Engineer: An exposed β-strand edge offers backbone groups that water already satisfies, flanked by a mix of greasy and polar side chains. How does a binder compete for such a site? The target is a bacterial PA14 domain-containing protein, and the starting design is an 84-residue minibinder.

Target sequence: MQGQQAVDLSWNGATSNNIDIYRNSVLIATVPNVPGFYTDHIGVRGKGTYNYRVCDAGTQNCSNQVTVRFGGG

Starting binder: MELHVFAYAEDNEEYKKIREIFQNKLSELAALMREADGDEYEKLYKEYRRVKSLFIEFQEEALKGNGGDIEAFLSRKILKELKQ

A model of the two together, with the target as the first chain:
Amino acid sequence: MQGQQAVDLSWNGATSNNIDIYRNSVLIATVPNVPGFYTDHIGVRGKGTYNYRVCDAGTQNCSNQVTVRFGGG
Amino acid sequence: MELHVFAYAEDNEEYKKIREIFQNKLSELAALMREADGDEYEKLYKEYRRVKSLFIEFQEEALKGNGGDIEAFLSRKILKELKQ
Repeated sequence: MQGQQAVDLSWNGATSNNIDIYRNSVLIATVPNVPGFYTDHIGVRGKGTYNYRVCDAGTQNCSNQVTVRFGGG
Repeated sequence: MELHVFAYAEDNEEYKKIREIFQNKLSELAALMREADGDEYEKLYKEYRRVKSLFIEFQEEALKGNGGDIEAFLSRKILKELKQ
């Protein structure tokens, strides 16, 4: 993988009109719940490890946390 | 609440092309759901959930194939399902 890192997120079961998106425990975006997807354009090349979680906006009602790795050989 | 993710490189044009088809369909269903209520909403929501499940299946196949099998899978199964 030589291009810039990106991650497509999709979720189900949210109860808020807006969703808070966290990467490595940092809020990176708040987006509409519907249609239920978001692309994180990280923009870094090479290796990286990222933890994602989404929550009903302004709450602690959150998804499972998912870890992705780039350059993992 | 359930989160699914797919990591990719921005120069993966094959993945991005197919992802756009799914995202466009999901956006279309979302627009219809916004104007629907009752039974119409529930039918559209079921279809929306079905399309999201197919998108996850596509992403799982993409993880298996760092090679060319993704195109064959999509041509036969997912694109047919989306064109119903």

Analyst: The binder lays a strand along that edge and rests two helices beside it. All structures and outcomes here are computed predictions, with no experiment behind them. Each design modifies the template, meaning the best design so far.

Engineer: Binder Phe6, in the strand, pairs with the backbone of target Asp8. Would p.Phe6Ser make binding worse or better?

Analyst: Better, by prediction, so this becomes the template. The pairing persists. Binder Tyr8 loses its hydrogen bond to target Asp8, but binder Phe55 reaches target Ser10, and binder Gln59 bonds to target Ser10 and the Asp8 backbone. Removing the ring probably lets the second helix approach.

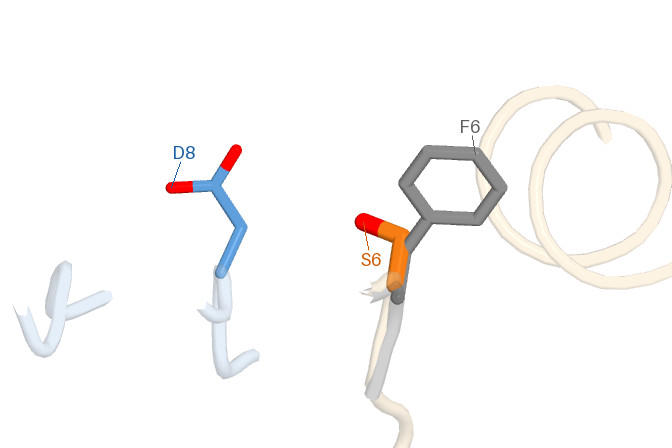
The p.Phe6Ser site, with the old side chain gray, the new one orange and target Asp8 blue. Here and below, any dashes link polar atoms that lie close in one sampled model; only those that persist from model to model count as bonds in the text.

Engineer: Binder Tyr8 pairs with target Ala6 and lies across Ala6, Val7 and Asp8. Is p.Tyr8Val favourable?

Analyst: No, it is predicted to be strongly unfavourable. Valine keeps those contacts, but binder Ala9 leaves target Gly3, and binder Glu10 unpairs from target Gln4. The ring may steady this end of the strand.

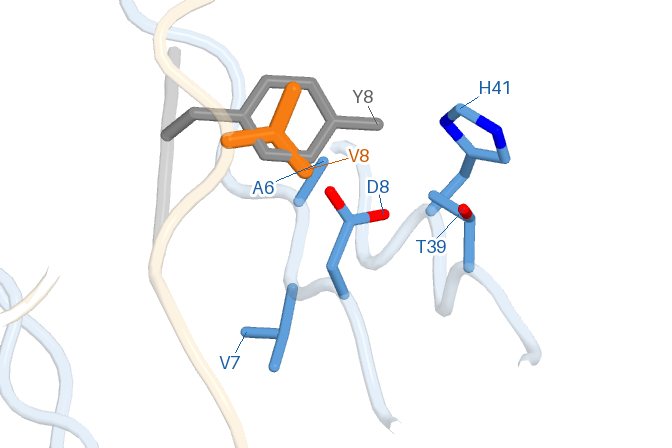
Binder p.Tyr8Val beside target Ala6, Val7 and Asp8.

Engineer: Binder Gln23, in the first helix, rests against target Phe37. With p.Gln23Phe, would binding get stronger?

Analyst: No, predicted binding stays about the same. Phenylalanine touches target Asp8 as well as Phe37, and binder Tyr8 regains its bond to Asp8, without evident benefit. The template stands.

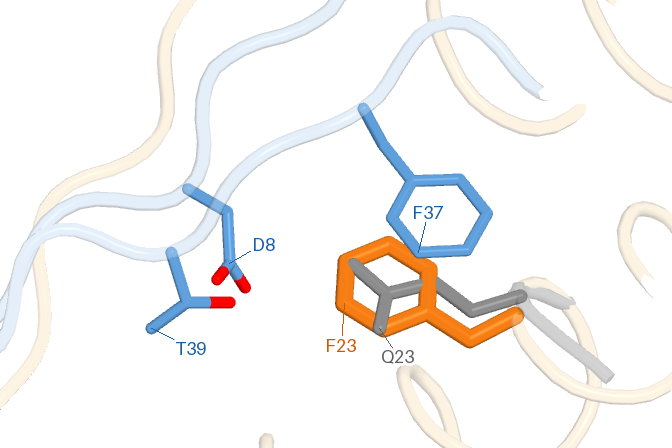
Binder p.Gln23Phe near target Asp8, Phe37 and Thr39.

Engineer: Binder Arg19, in the same helix, forms a salt bridge with target Asp8. Should I expect p.Arg19Glu to boost binding?

Analyst: No, expect a steep decline. Glutamate only grazes target His41, binder Tyr15 loses its bond to target Asp8, and binder Gln23 and Leu26 leave target Phe37. Repulsion between the carboxylates plausibly displaces the helix.

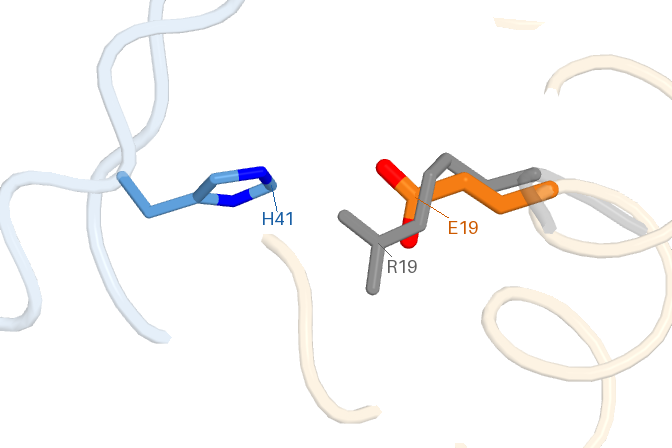
Binder p.Arg19Glu near target His41, with the old binder overlaid on the new pose.

Engineer: Binder Gln59, in the second helix, hydrogen-bonds to target Ser10 and the Asp8 backbone. What would you anticipate from p.Gln59Met?

Analyst: Essentially no predicted change, so it isn't adopted here. Methionine lies against target Asp8, Leu9 and Ser10, and that packing may offset the lost hydrogen bonds.

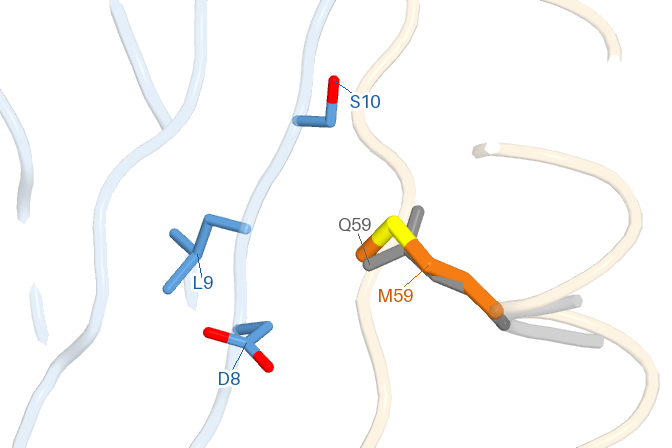
Binder p.Gln59Met with target Asp8, Leu9 and Ser10.

Engineer: Binder Glu2, early in the strand, pairs with target Asn12. Does p.Glu2Asp strengthen the hold?

Analyst: No, modelled binding stays roughly where it is. Aspartate makes the same backbone bond, which presumably depends little on side-chain length.

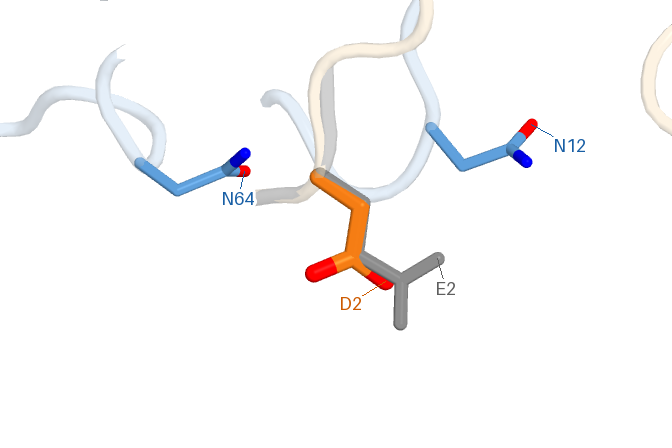
Binder p.Glu2Asp near target Asn12 and Asn64.

Engineer: Returning to binder Arg19 and its salt bridge with target Asp8, would p.Arg19Met be worse or better?

Analyst: Worse, in the prediction. Methionine still touches Asp8 but cannot pair with its charge. A neutral side chain costs less than the acidic one, suggesting that positive charge matters here.

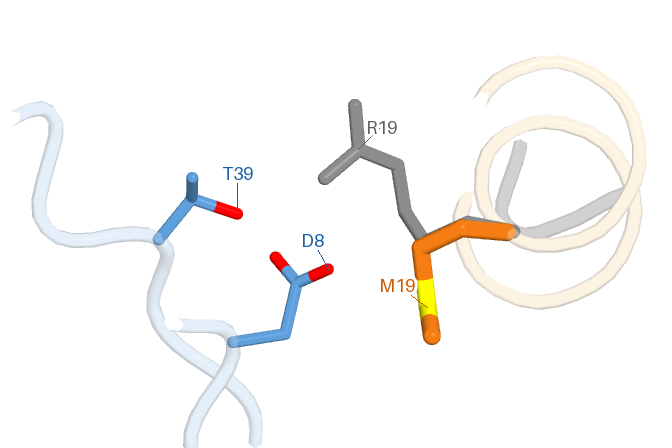
Binder p.Arg19Met beside target Asp8 and Thr39.

Engineer: Binder Met1 sits by target Gly13, Val54 and Cys55, and binder Leu3 by target Leu9, Tyr52 and Val66. Binder Val5 meets target Val7, Val66 and Val68, and binder Ala30 meets target Pro35. Are p.Met1Arg, p.Leu3Ile, p.Val5Arg and p.Ala30Val favourable together?

Analyst: No, the prediction is unfavourable. Binder Arg1 gains a salt bridge to target Asp56 but leaves Val54 and Cys55. Binder Arg5 bonds to the target Thr67 backbone but leaves Val7. Binder Ile3 and Val30 broaden their contacts. Placing charge on greasy surface may be the cost, though no substitution is isolated.

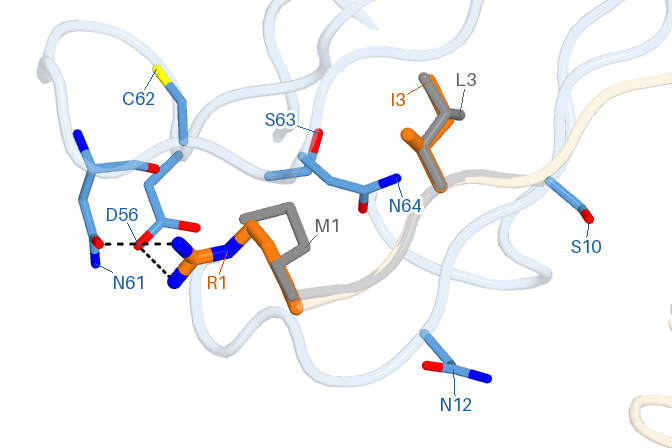
Binder p.Met1Arg and p.Leu3Ile near target Asp56, Asn61, Ser63 and Asn64.

Engineer: Binder Ala9 touches target Gly3, and binder Gln23 touches target Phe37. In the second helix, binder Lys52 bonds to the target Trp11 backbone, and binder Gln59 to target Asp8 and Ser10. With p.Ala9Leu, p.Gln23Tyr, p.Lys52His and p.Gln59Met, would binding get stronger?

Analyst: Yes, it is predicted to strengthen, and all four join Ser6 in the template. Binder Leu9 adds target Gln5 and Phe70, and binder Tyr23 hydrogen-bonds to target Asp8 and Thr39 while keeping Phe37. Binder His52 adds a bond to target Ser10, and binder Met59 covers target Asp8 through Ser10. Added packing and polar rings plausibly help, but none earns individual credit, and Met59 alone is neutral.

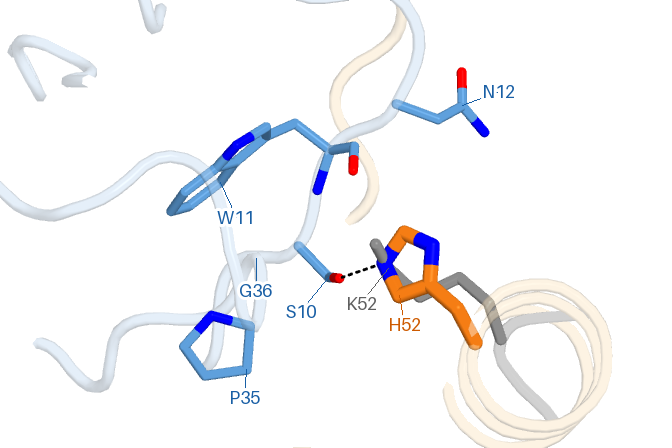
Binder p.Lys52His with target Ser10, Trp11, Asn12 and Gly36.

Engineer: Binder Met1 and Leu3 cover the patch around target Val54, and binder Asp11, in a loop, brushes the target's N-terminus. Binder His52 bonds to target Ser10 and Trp11. Should I expect a boost from p.Met1Gln, p.Leu3Phe, p.Asp11Asn and p.His52Gly?

Analyst: No, expect a large decline. The pose shifts: binder His4 pairs with target Asn12 instead of Ser10, and binder Phe3 takes over much of the methionine's site. Binder Gln1, Asn11 and Gly52 make little or no contact. The strand appears to slip out of register.

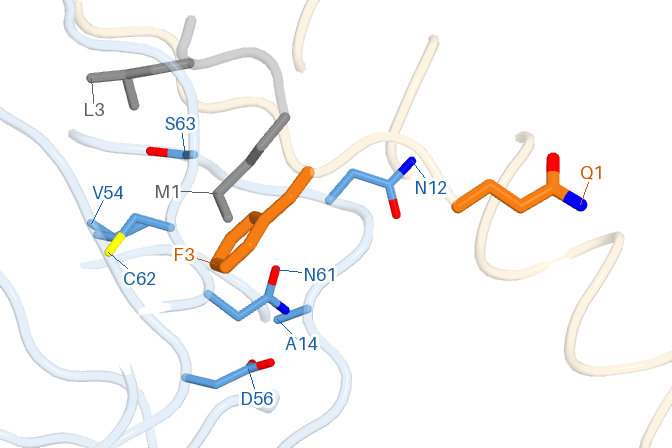
Binder p.Leu3Phe and p.Met1Gln near target Ala14, Val54 and Cys62, with the old binder overlaid on the new pose.

Engineer: Binder Ser6 pairs with the target Asp8 backbone. What would you anticipate from p.Ser6Glu?

Analyst: A predicted decline. The pairing survives, so the contacts don't explain it. A longer, acidic side chain near target Asp8 may be unwelcome.

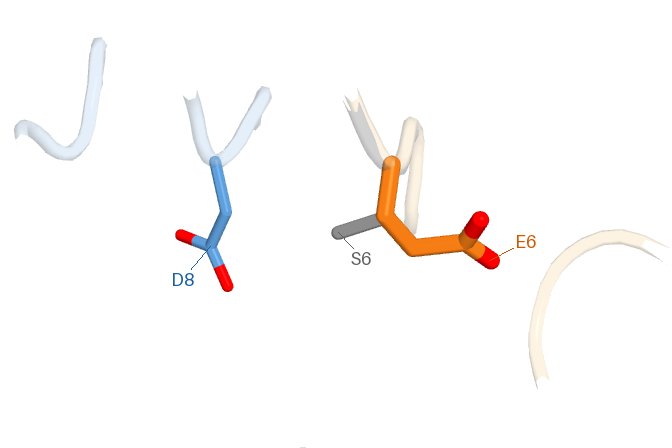
Binder p.Ser6Glu beside target Asp8.

Engineer: In this template, binder Tyr8 spans target Ala6 through Asp8 and hydrogen-bonds to the latter. Does p.Tyr8Val strengthen the hold here?

Analyst: No, computed binding gets weaker. Valine keeps the backbone pairing but loses target Val7 and the Asp8 bond, while binder Leu9 leaves target Gln5. It also fares poorly in the earlier template, which lacks that bond, so the ring itself probably matters.

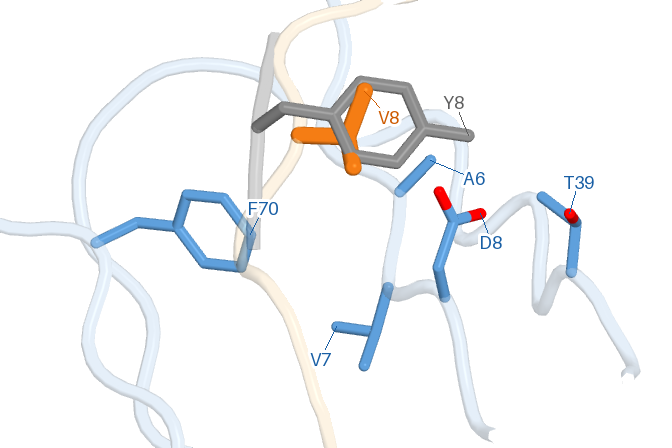
Binder p.Tyr8Val with target Ala6, Val7, Asp8 and Phe70.

Engineer: Binder Val5, mid-strand, touches target Val7 and Val66. Would p.Val5Leu make binding worse or better?

Analyst: Neither, by prediction. Leucine also reaches target Leu9, Tyr52 and Val68, so this greasy patch seems to accept extra bulk without rewarding it. Valine stays.

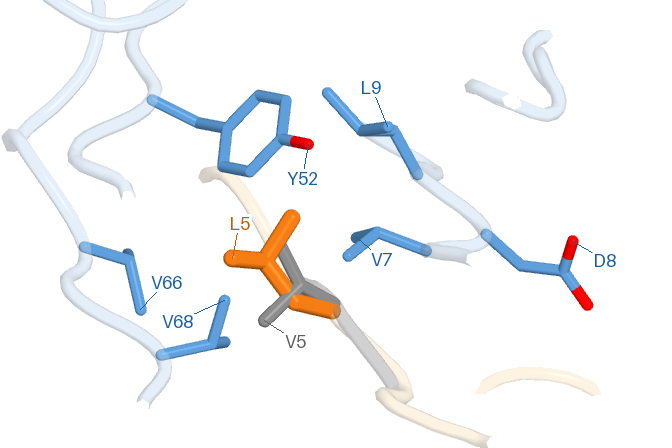
Binder p.Val5Leu among target Val7, Leu9, Tyr52, Val66 and Val68.

Engineer: Binder Ser27, in the first helix, only skims target Pro35 and Phe37. Is p.Ser27Asn favourable?

Analyst: It is predicted to be neutral. Asparagine settles against target Phe37, but the position is perhaps too peripheral to matter.

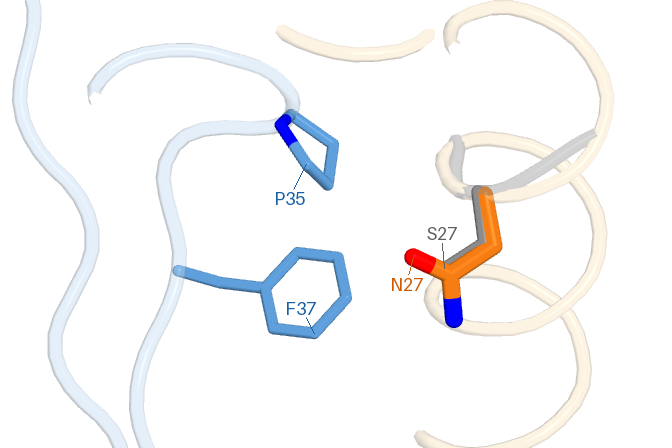
Binder p.Ser27Asn near target Pro35 and Phe37.

Engineer: Binder Tyr8 and Tyr23 both bond to target Asp8. Binder Glu10 pairs with target Gln4 and bonds to His41, and binder Asp11 grazes the target's N-terminus. With p.Tyr8Asp, p.Glu10Pro, p.Asp11Glu and p.Tyr23Thr, would binding get stronger?

Analyst: No, it is predicted to weaken greatly. Those bonds disappear. The binder's new Asp8 holds only target Ala6, binder Thr23 holds only target Phe37, and binder Pro10 and Glu11 scarcely reach the target. Proline lacks a backbone NH, which could undo the pairing, though the blame can't be apportioned.

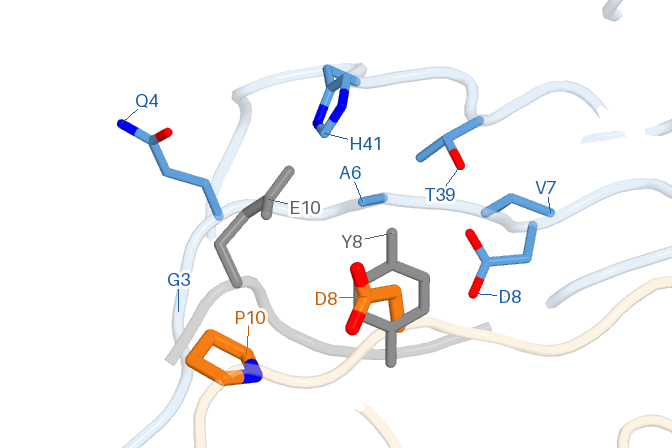
Binder p.Tyr8Asp and p.Glu10Pro near target Gln4, Ala6, Asp8 and His41.

Engineer: Binder Ala7 meets target Val68 and Phe70, binder Tyr8 and Arg19 engage target Asp8, and binder His52 bonds to target Ser10 and Trp11. Should I expect a boost from p.Ala7Ile, p.Tyr8Ile, p.Arg19Asn and p.His52Ser?

Analyst: No, expect a sharp drop. Binder Ile7 loses target Val68, and binder Ser52 has no lasting contact. At target Asp8, binder Ile8 offers only packing, and binder Asn19 replaces the salt bridge with a hydrogen bond. The single substitutions at binder positions 8 and 19 make those likely contributors.

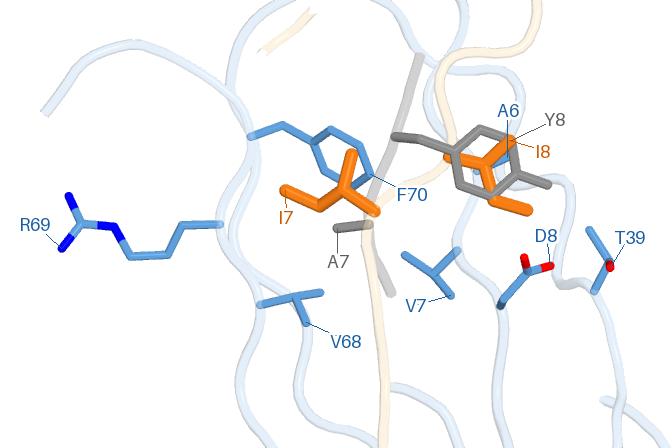
Binder p.Tyr8Ile and p.Ala7Ile with target Ala6, Asp8, Val68 and Phe70.

Engineer: Binder Tyr48, in the second helix, leans on target Val34 and Pro35 and bonds to the latter's backbone. What would you anticipate from p.Tyr48Glu?

Analyst: Essentially no change in predicted binding. Glutamate makes no persistent contact, but binder Arg49 and His52 gain bonds to target Asn12, which may compensate. The template keeps tyrosine.

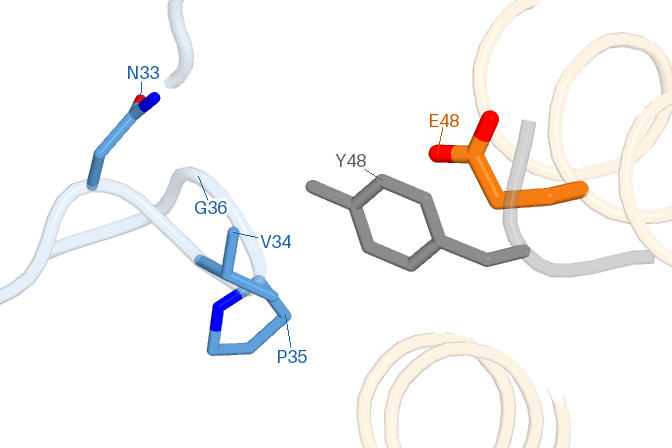
Binder p.Tyr48Glu beside target Val34, Pro35 and Gly36.

Engineer: Binder Glu2 pairs with target Asn12, which binder Ile56 grazes. Binder Asp11 brushes the target's N-terminus, and binder Phe55 touches target Ser10. Do p.Glu2Ser, p.Asp11Arg, p.Phe55Tyr and p.Ile56Val strengthen the hold?

Analyst: No, modelled binding gets weaker. Binder Ser2 and Tyr55 keep the old contacts, binder Arg11 adds backbone pairing with target Gln2, and binder Val56 is out of steady reach. These contacts don't account for the decline.

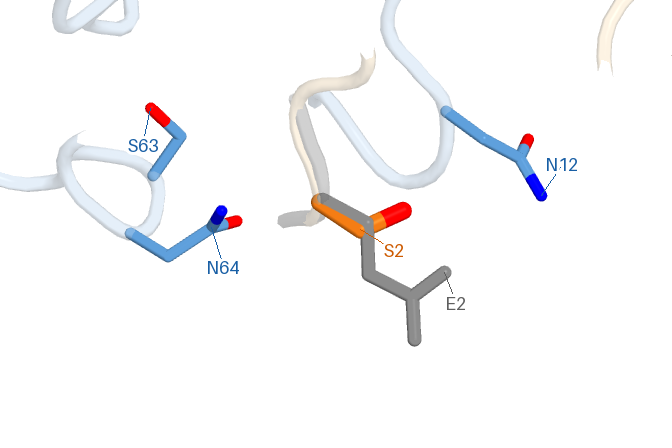
Binder p.Glu2Ser near target Asn12, Ser63 and Asn64.

Engineer: Binder Ala7, within the strand, faces target Val68 and Phe70. Would p.Ala7Pro be worse or better?

Analyst: Far worse, by prediction. Proline keeps both contacts, but binder Val5 and Tyr8 lose target Val7, and Tyr8 loses its bond to target Asp8. Proline's constrained backbone probably distorts the strand.

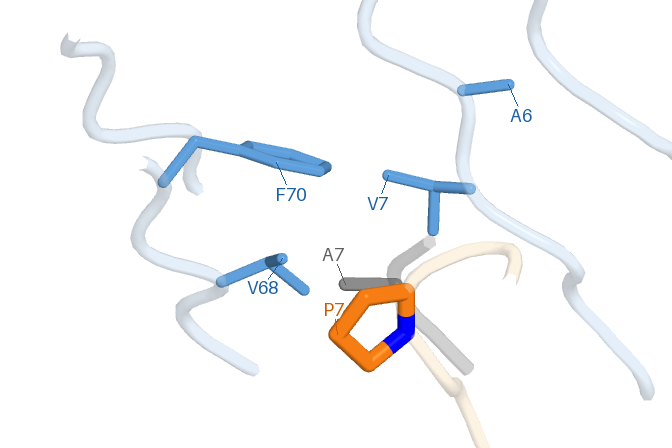
Binder p.Ala7Pro with target Ala6, Val7, Val68 and Phe70.

Engineer: Which design is best overall?

Analyst: The one carrying p.Phe6Ser, p.Ala9Leu, p.Gln23Tyr, p.Lys52His and p.Gln59Met. It is predicted to be far better than the start, and its interface is modelled with confidence.

Final binder: MELHVSAYLEDNEEYKKIREIFYNKLSELAALMREADGDEYEKLYKEYRRVHSLFIEFMEEALKGNGGDIEAFLSRKILKELKQ

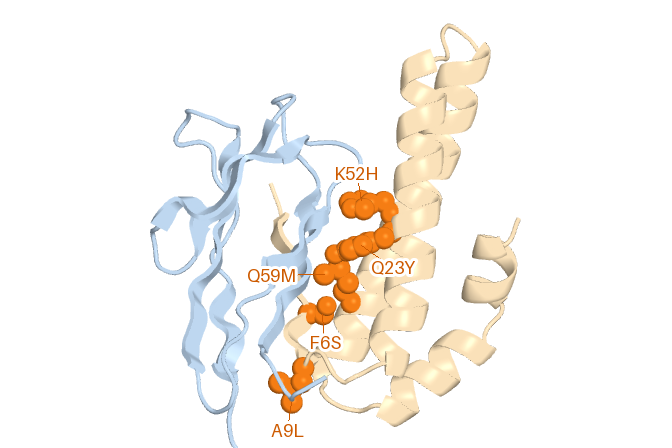
The final complex, with the target pale blue, the binder pale orange and side chains that differ from the start as orange spheres.

Engineer: So what does this target want from a binder?

Analyst: The predictions favour a regular strand, with binder positions 2, 4, 6, 8 and 10 pairing along the target backbone from Asn12 to Gln4. Nonpolar side chains at binder positions 1, 3, 5, 7 and 9 cover the adjoining surface, including target Val54, Val66 and Phe70.

The clearest preferences surround target Asp8: a small, neutral serine at binder position 6, tyrosine at 8 and positively charged arginine at 19, with binder Tyr15 also bonding there. Binder Leu9, Tyr23 and His52 are supported only as part of a group, while binder positions 2, 27, 48 and 59 tolerate the single substitutions tried.

The predictions disfavour acids at binder positions 6 and 19, loss of the ring at 8, proline within the strand and, less certainly, charge on its greasy face. Extra contacts alone often leave predicted binding unchanged.